Target, a stress-response A/B barrel domain-containing protein from Betaproteobacteria: MITHVVLLKFKPGVSADSAAAREAHAAMCALPAKVPLIKAWKCGFNTTPDVSGWDYVLVSGFDSREALEAYFDHPDHLKVVALWEPISDLAFGDLDG

Starting binder, a nanobody: QVQLQESGGGLVQAGGSLRLSCVASGRSIASWEMVWFRQAPGKERKFVAAIWFHATNYAESVKGRFTISRDNAKNTVHLQMNSLKPEDTAVYYCHSYRRYSGEDYWGKGTQVTVSS

Co-folded model of the target and the binder:
Amino acid sequence: MITHVVLLKFKPGVSADSAAAREAHAAMCALPAKVPLIKAWKCGFNTTPDVSGWDYVLVSGFDSREALEAYFDHPDHLKVVALWEPISDLAFGDLDG
Amino acid sequence: QVQLQESGGGLVQAGGSLRLSCVASGRSIASWEMVWFRQAPGKERKFVAAIWFHATNYAESVKGRFTISRDNAKNTVHLQMNSLKPEDTAVYYCHSYRRYSGEDYWGKGTQVTVSS
Repeated sequence: MITHVVLLKFKPGVSADSAAAREAHAAMCALPAKVPLIKAWKCGFNTTPDVSGWDYVLVSGFDSREALEAYFDHPDHLKVVALWEPISDLAFGDLDG
Repeated sequence: QVQLQESGGGLVQAGGSLRLSCVASGRSIASWEMVWFRQAPGKERKFVAAIWFHATNYAESVKGRFTISRDNAKNTVHLQMNSLKPEDTAVYYCHSYRRYSGEDYWGKGTQVTVSS
């Protein structure tokens, strides 16, 4: 099992309440239904915001590094990336287990 | 196989701007880590900037002056270089990297020369 963690921060001028942010969130949450490679999924707005400014969190699980890499190439994943790219900055990391 | 072609280098006066492009062919690089390196004569190749999806990272010496971006529709990565200094003079190389397989490719480089 590989745990893939994503943090997203809205760009200056982008509100969490905006239509673009709501659409990006909804598309993110819809991914497990479209991508069988996803084995665990939890996403949403940061409930403990601080001076770091990270606004959104995804914690996801995959059976292997190969499955995670195939997920990155998946067309439905790339569509979601396209919604987040213009409104956010991105950081991420992976754990074994 | 991925082939990388850099363009946009040239001679520019200090304080000027250049925009480098790296066009990939053979495969989509949408999910690949794309990196700019630079190498001055007689020096080691040094990291400049990286992008993976829209996550970015910069060498301290270029922060605030250079911006990396990607255009997946054109299979291209850009490096916008502003406020150029003579110290930025180097051959700039595009590098593509597949994070989990370790597969990588290098471009042939484009010369940037910044005059006083």

The site spans the target's helices, including Glu69, Phe72, Asp73 and Val81, and its strands, including Ser88, Leu90 and Phe92. The nanobody meets it with Ser31 in CDR1, residues 52 to 55 in CDR2, and Arg98 and Tyr100 in CDR3. Numbering runs sequentially along each chain.

Every structure and binding effect here is a computed prediction, not a measurement. Each design makes swaps in the nanobody and is compared with the baseline, the best design so far.

Q: Is leucine in place of Ala55 predicted to bind more strongly, more weakly or about the same?

A: About the same, so Ala55 stays. Both side chains rest against the target's Leu90 and Phe92. This hydrophobic patch seems to accommodate the extra bulk without rewarding it.

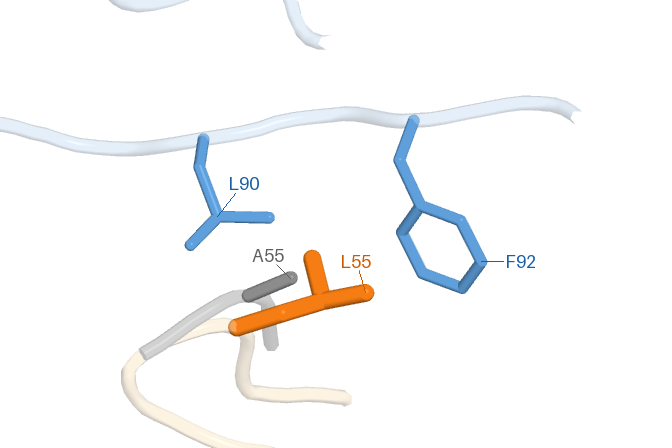
Leucine in place of Ala55 beside the target's Leu90 and Phe92, with the old side chain gray, the new one orange and target residues blue. Here and below, any dashes link polar atoms that lie close in one sampled model; a bond that most other predictions lack is treated as absent in the text.

Q: Should I expect a boost from lysine in place of Arg98 and glutamine in place of Tyr100?

A: No, expect a decline. Lysine preserves the salt bridges to the target's Glu69 and Asp73. Glutamine still reaches the target's Arg65 and Glu69, but loses tyrosine's packing against Leu68, Phe72 and Asp94 and its hydrogen bond to Asp94. The missing ring is the likelier cause, though neither swap is tested alone.

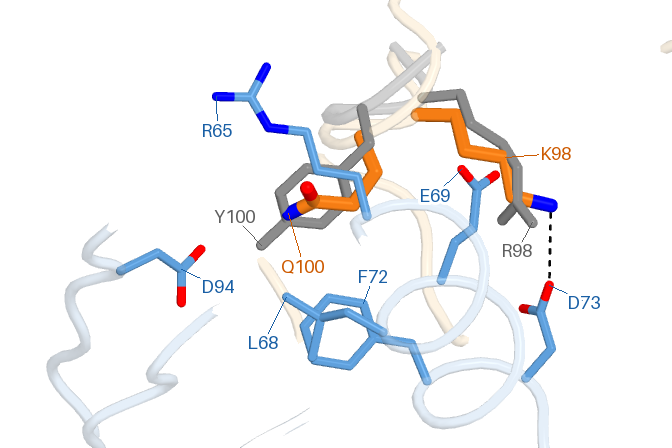
Lysine at 98 and glutamine at 100, with target residues including Glu69, Phe72, Asp73 and Asp94.

Q: What's the predicted verdict on isoleucine in place of Arg99?

A: Unfavorable: weaker binding. Arginine only grazes the target's Glu69 and Phe92, and isoleucine grazes just Glu69. Such faint contacts do little to explain the decline.

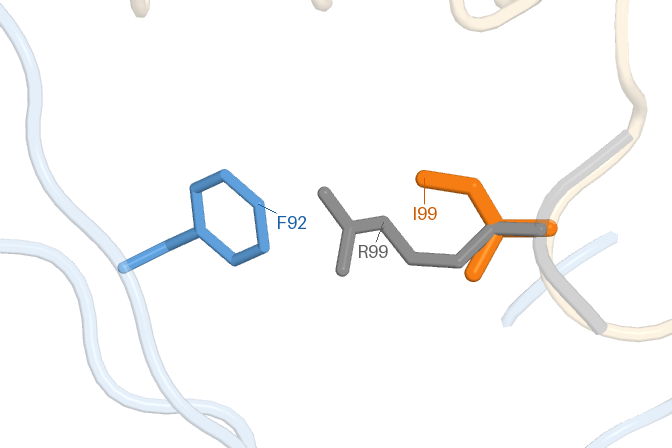
Isoleucine in place of Arg99, near the target's Phe92.

Q: Would asparagine in place of His54 mature affinity?

A: No, it erodes predicted affinity. Histidine lies against the target's Trp84, Glu85, Asp89 and Leu90 and hydrogen-bonds to Ser88. Asparagine bonds to the Ser88 backbone but lets go of Trp84 and Asp89, suggesting that a hydrogen bond cannot make up for the ring's packing.

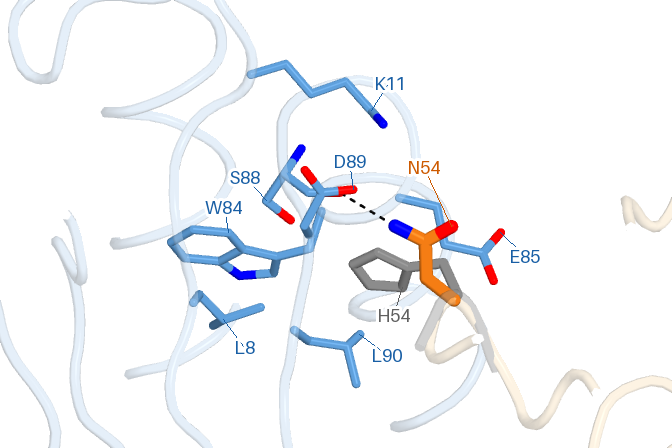
Asparagine in place of His54, with target residues including Trp84, Glu85, Ser88 and Leu90.

Q: Would you keep or drop lysine in place of Arg99?

A: Either way; predicted binding barely shifts, and the baseline retains arginine. Lysine carries the same positive charge and settles against the target's Phe92, which arginine only brushes, with no apparent payoff.

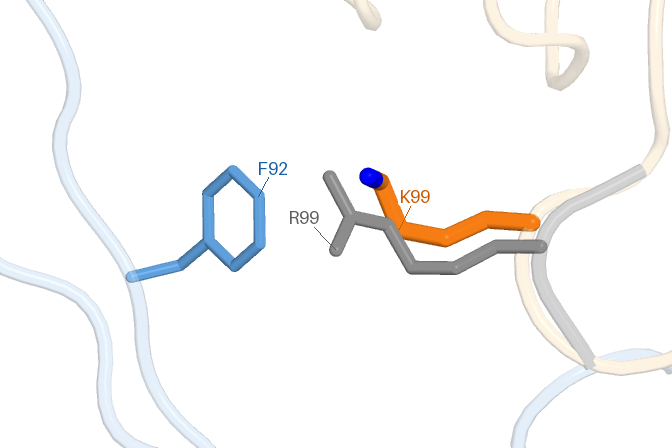
Lysine in place of Arg99, near the target's Phe92.

Q: Stronger, weaker or unchanged: where does glycine in place of both Phe53 and Ala55 fall?

A: Far weaker, by prediction, and the nanobody can no longer be placed reliably. In the baseline, Phe53 nestles against the target's Phe72, His77 and Val81, while Ala55 meets Leu90 and Phe92. Glycines remove that packing and probably loosen the loop too.

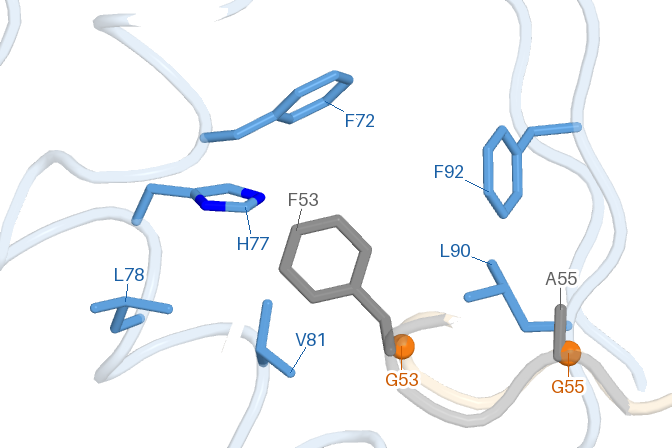
Glycines at 53 and 55, laid onto the earlier design's pose, with target residues including Phe72, His77, Val81 and Leu90.

Q: Should I expect tyrosine in place of Ala55 and methionine in place of Tyr100 to boost binding?

A: No, expect a steep decline, with the binding arrangement left uncertain. Methionine lacks the ring and hydroxyl that Tyr100 offers the target's Phe72 and Asp94. Tyrosine at 55 might also crowd the target's Leu90 and Phe92, so either swap could be responsible.

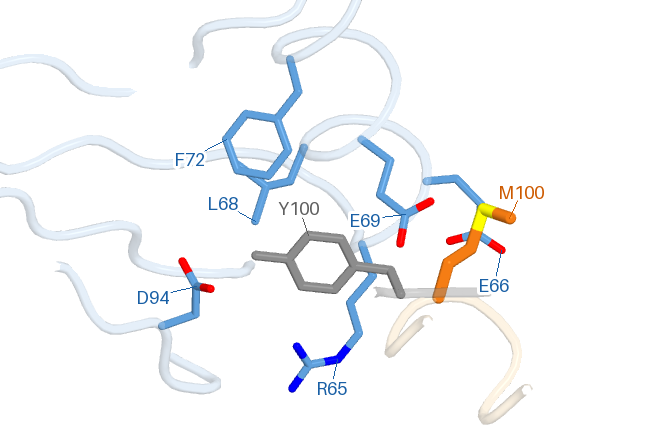
Methionine in place of Tyr100, with target residues including Arg65, Leu68, Phe72 and Asp94.

Q: What's the verdict on lysine in place of Ser31 and glycine in place of Phe53?

A: Very unfavorable: much weaker predicted binding, and no dependable model of the complex. The baseline's small Ser31 touches the target's Phe72 and hydrogen-bonds to Asp73, a fit that long lysine may disturb. Both designs with glycine at 53 fall sharply, which points to the lost ring without isolating it.

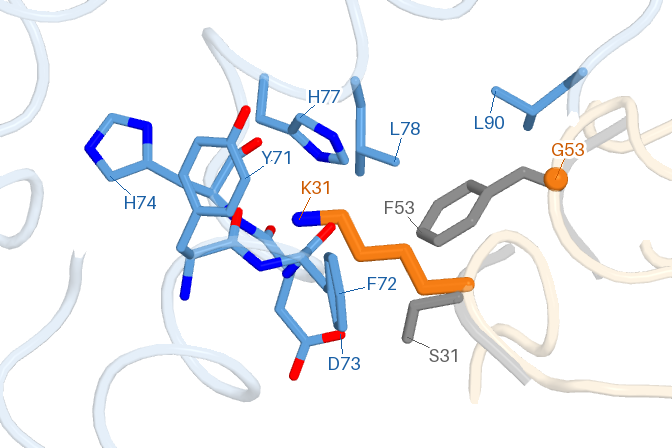
Lysine at 31 and glycine at 53, laid onto the earlier design's pose, with target residues including Phe72, Asp73 and His77.

Q: Would phenylalanine in place of Trp52, tryptophan in place of His54 and leucine in place of Ala55 count as affinity maturation?

A: Yes, predicted affinity rises, and all three swaps enter the baseline. Phe52 keeps the contacts with the target's Phe72 and Phe92, and Leu55 those with Leu90 and Phe92. Trp54 gives up the target's Asp89 but reaches Leu8 and Val81, while holding Trp84, Glu85 and Leu90 and hydrogen-bonding to the Ser88 backbone. That wider hydrophobic reach is a plausible source of the gain, but the credit belongs to the combination.

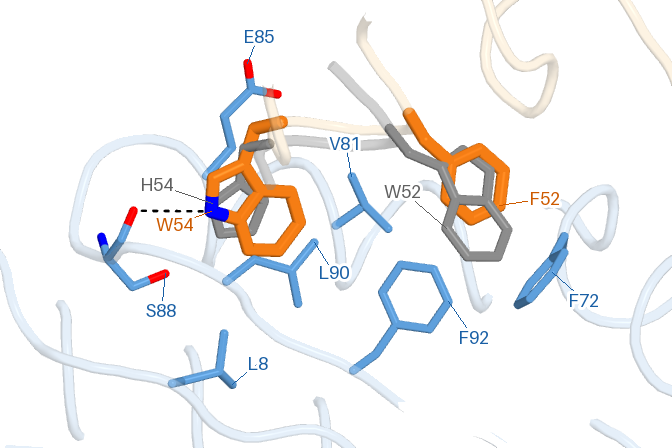
Tryptophan at 54 and phenylalanine at 52, with target residues including Leu8, Phe72, Val81 and Phe92.

Q: Would you keep or drop aspartate in place of Trp54?

A: Drop it; predicted binding suffers badly, and the nanobody's placement becomes unclear. Aspartate is too short to cover the target's Leu8, Val81 and Trp84 as tryptophan does. Its negative charge is also likely to be unwelcome near the target's Glu85 and Asp89.

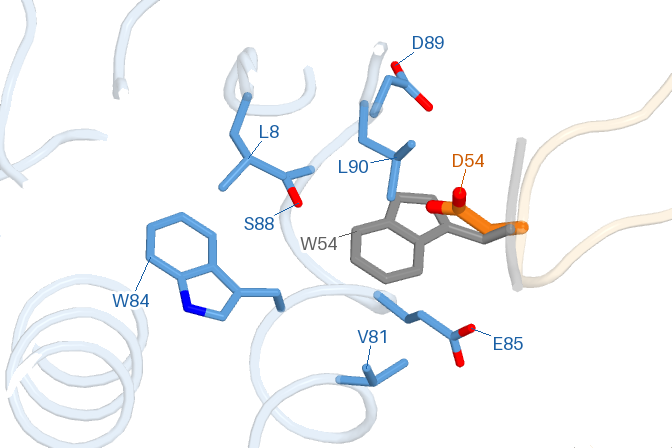
Aspartate in place of Trp54, with target residues including Leu8, Val81, Glu85 and Asp89.

Q: Which bin suits leucine in place of Trp54: stronger binder, weaker binder or no change?

A: A much weaker binder, as modelled. Leucine keeps the target's Glu85 and Leu90 but loses Leu8, Val81, Trp84 and the hydrogen bond to Ser88. Being hydrophobic appears insufficient here; the pocket seems to want a broad ring that can also donate a hydrogen bond.

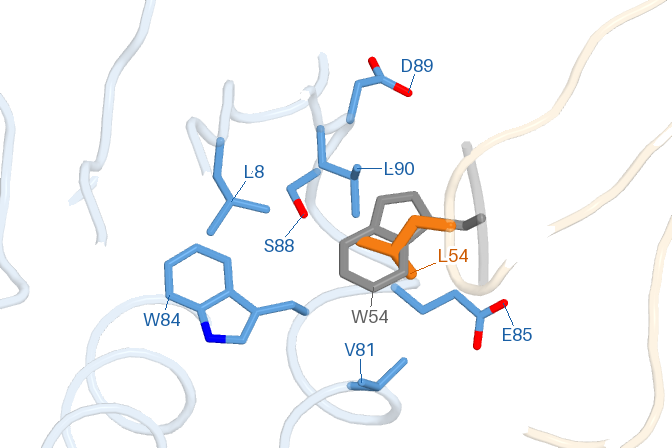
Leucine in place of Trp54, with target residues including Leu8, Val81, Trp84 and Ser88.

Q: Should I expect a boost from aspartate in place of Ser31 and tryptophan in place of Phe53?

A: No, expect a large drop, and no trustworthy picture of the complex. Aspartate would put a negative charge beside the target's Asp73, serine's hydrogen-bond partner. Tryptophan may be too large for the space by the target's Phe72, His77 and Val81. This design cannot separate those possibilities.

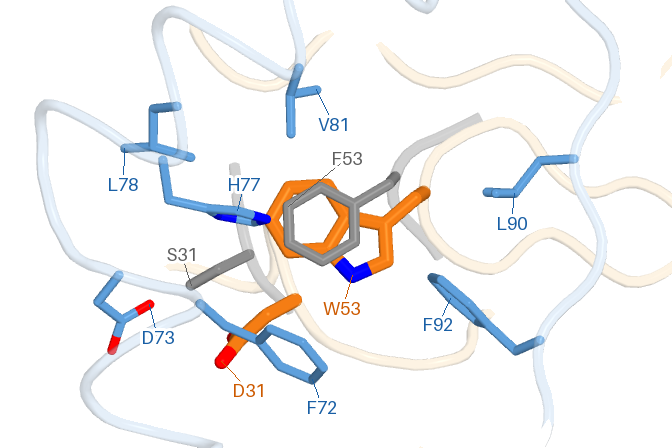
Aspartate at 31 and tryptophan at 53, with target residues including Phe72, Asp73, His77 and Val81.

Q: What's the verdict on asparagine in place of Phe52, methionine in place of Phe53 and leucine in place of Arg99?

A: Strongly unfavorable: predicted binding falls a long way, and the docking is uncertain. Both baseline phenylalanines lean on the target's Phe72, whereas Arg99 only skims Glu69. Losing the neighboring aromatic rings is the likeliest explanation, though the swaps come as a set.

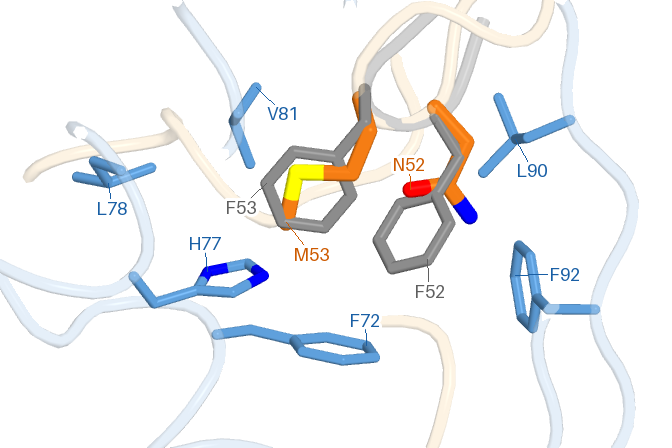
Asparagine at 52 and methionine at 53, with target residues including Phe72, Val81 and Phe92.

Q: Would asparagine in place of Arg99 and glycine in place of Ser101 mature affinity?

A: No, computed affinity declines. Asn99 gains a backbone hydrogen bond to the target's Glu69, and the nanobody's Tyr100 gains a hydrogen bond to the target's Glu66. Gly101 loses serine's faint touch on Glu69. These contacts don't account for the result, though glycine may make the loop floppier.

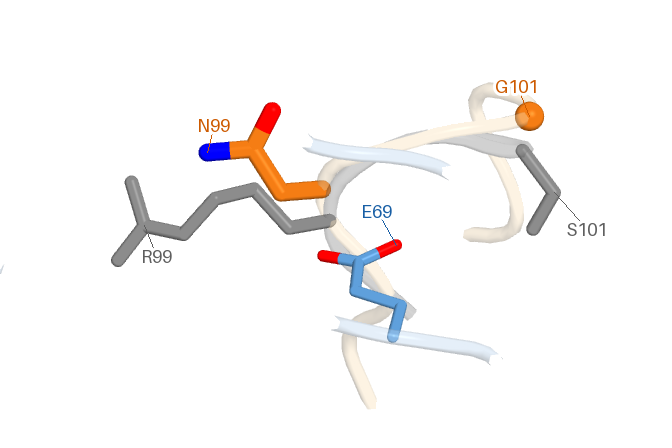
Asparagine at 99 and glycine at 101, near the target's Glu69.

Q: On the current baseline, would you keep or drop isoleucine in place of Arg99?

A: Keep it; predicted binding improves, and Ile99 joins the baseline. Where arginine only brushed the target's Glu69, the backbones of Ile99 and Ser101 now hydrogen-bond to it. Branched isoleucine may steady the loop in a suitable shape. The same swap hurt the starting design, so its value seems to depend on the changes in CDR2.

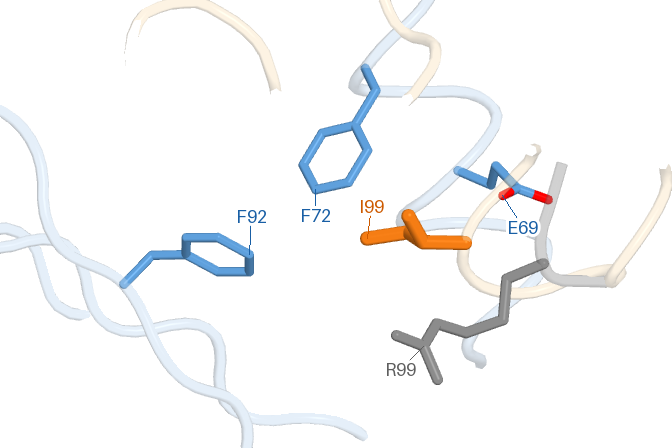
Isoleucine in place of Arg99, with the target's Glu69, Phe72 and Phe92.

Q: Does isoleucine in place of Leu55 make a stronger binder, a weaker one or no change?

A: No real change is predicted, so Leu55 stays. Both isomers sit against the target's Leu90 and Phe92, which seem indifferent to where the side chain branches.

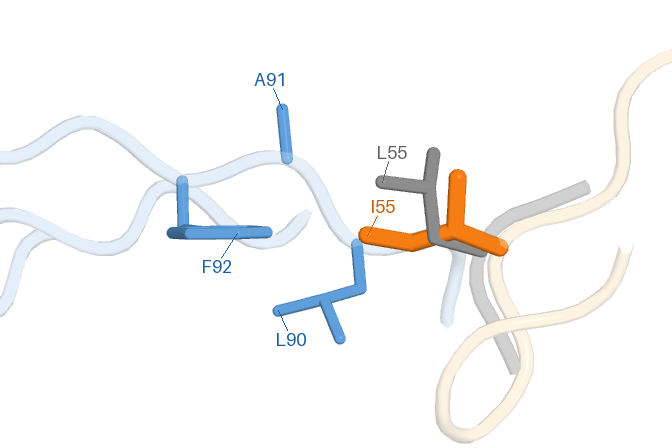
Isoleucine in place of Leu55, with the target's Leu90, Ala91 and Phe92.

Q: Should I expect arginine in place of Tyr97 and glutamate in place of Asp104 to boost binding?

A: Yes, a boost is predicted, and both swaps carry forward. Neither position makes lasting contact with the target, before or after, so the contacts offer no explanation. The pair might shape CDR3 indirectly, but that is a guess.

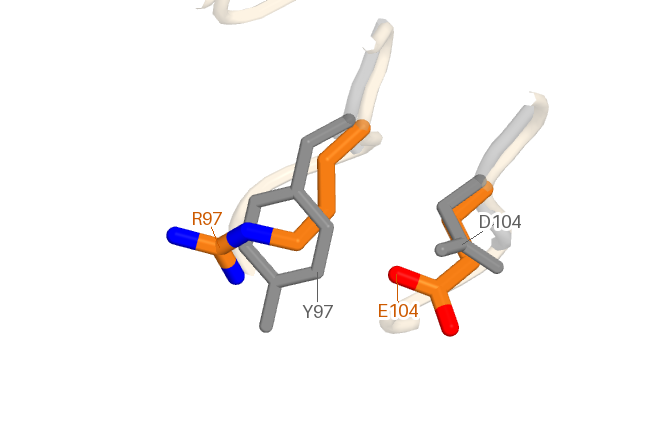
Arginine at 97 and glutamate at 104, with no target residue close enough to draw.

Q: What's the verdict on tyrosine in place of Trp54 and histidine in place of Ser101?

A: Unfavorable: weaker predicted binding. Tyrosine keeps much of the packing and a hydrogen bond to the target's Ser88, and adds Asp89, but loses Leu8 and the bond to the Ser88 backbone. His101 rests against the target's Glu69 without the backbone hydrogen bond that Ser101 makes. Either loss could contribute.

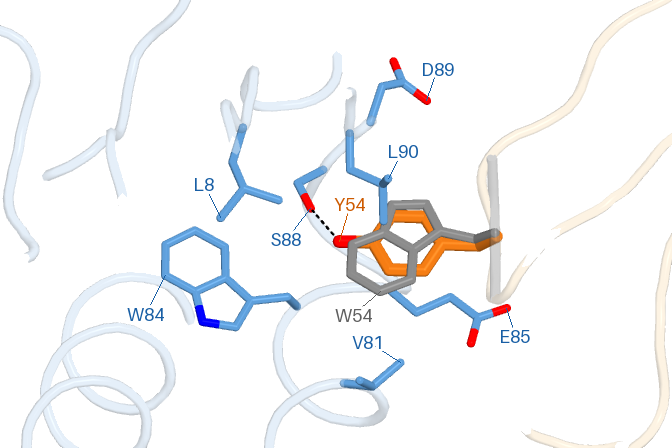
Tyrosine in place of Trp54, with target residues including Leu8, Val81, Ser88 and Asp89.

The best design overall carries Phe52, Trp54, Leu55, Arg97, Ile99 and Glu104. It is predicted to bind far better than the start, with a confidently modelled interface.

Final nanobody: QVQLQESGGGLVQAGGSLRLSCVASGRSIASWEMVWFRQAPGKERKFVAAIFFWLTNYAESVKGRFTISRDNAKNTVHLQMNSLKPEDTAVYYCHSRRIYSGEEYWGKGTQVTVSS

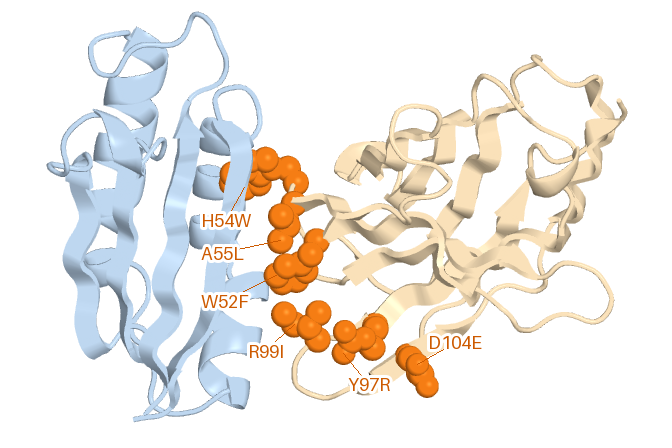
The whole final complex, with the target pale blue, the binder pale orange and side chains that differ from the start as orange spheres.

So what does this target want? The predictions favor an aromatic CDR2. Phenylalanines at 52 and 53 meet the target's Phe72, and tryptophan at 54 stretches to its Leu8, Val81 and Trp84 while hydrogen-bonding to Ser88. Position 55 accepts a small or medium aliphatic side chain against the target's Leu90 and Phe92.

Along the target's acidic helix, they favor a small hydrogen-bonding serine at 31, a positive charge at 98 for Glu69 and Asp73, and tyrosine at 100, which also reaches the target's Asp94. With the revised CDR2, they favor isoleucine at 99 and serine at 101, whose backbones bond to the target's Glu69. Arg97 and Glu104 help as a pair without steady target contact.

They argue against small, acidic or aliphatic side chains at 54. Replacing Ser31, Phe53 or Tyr100 also looks risky, although those positions change only alongside others.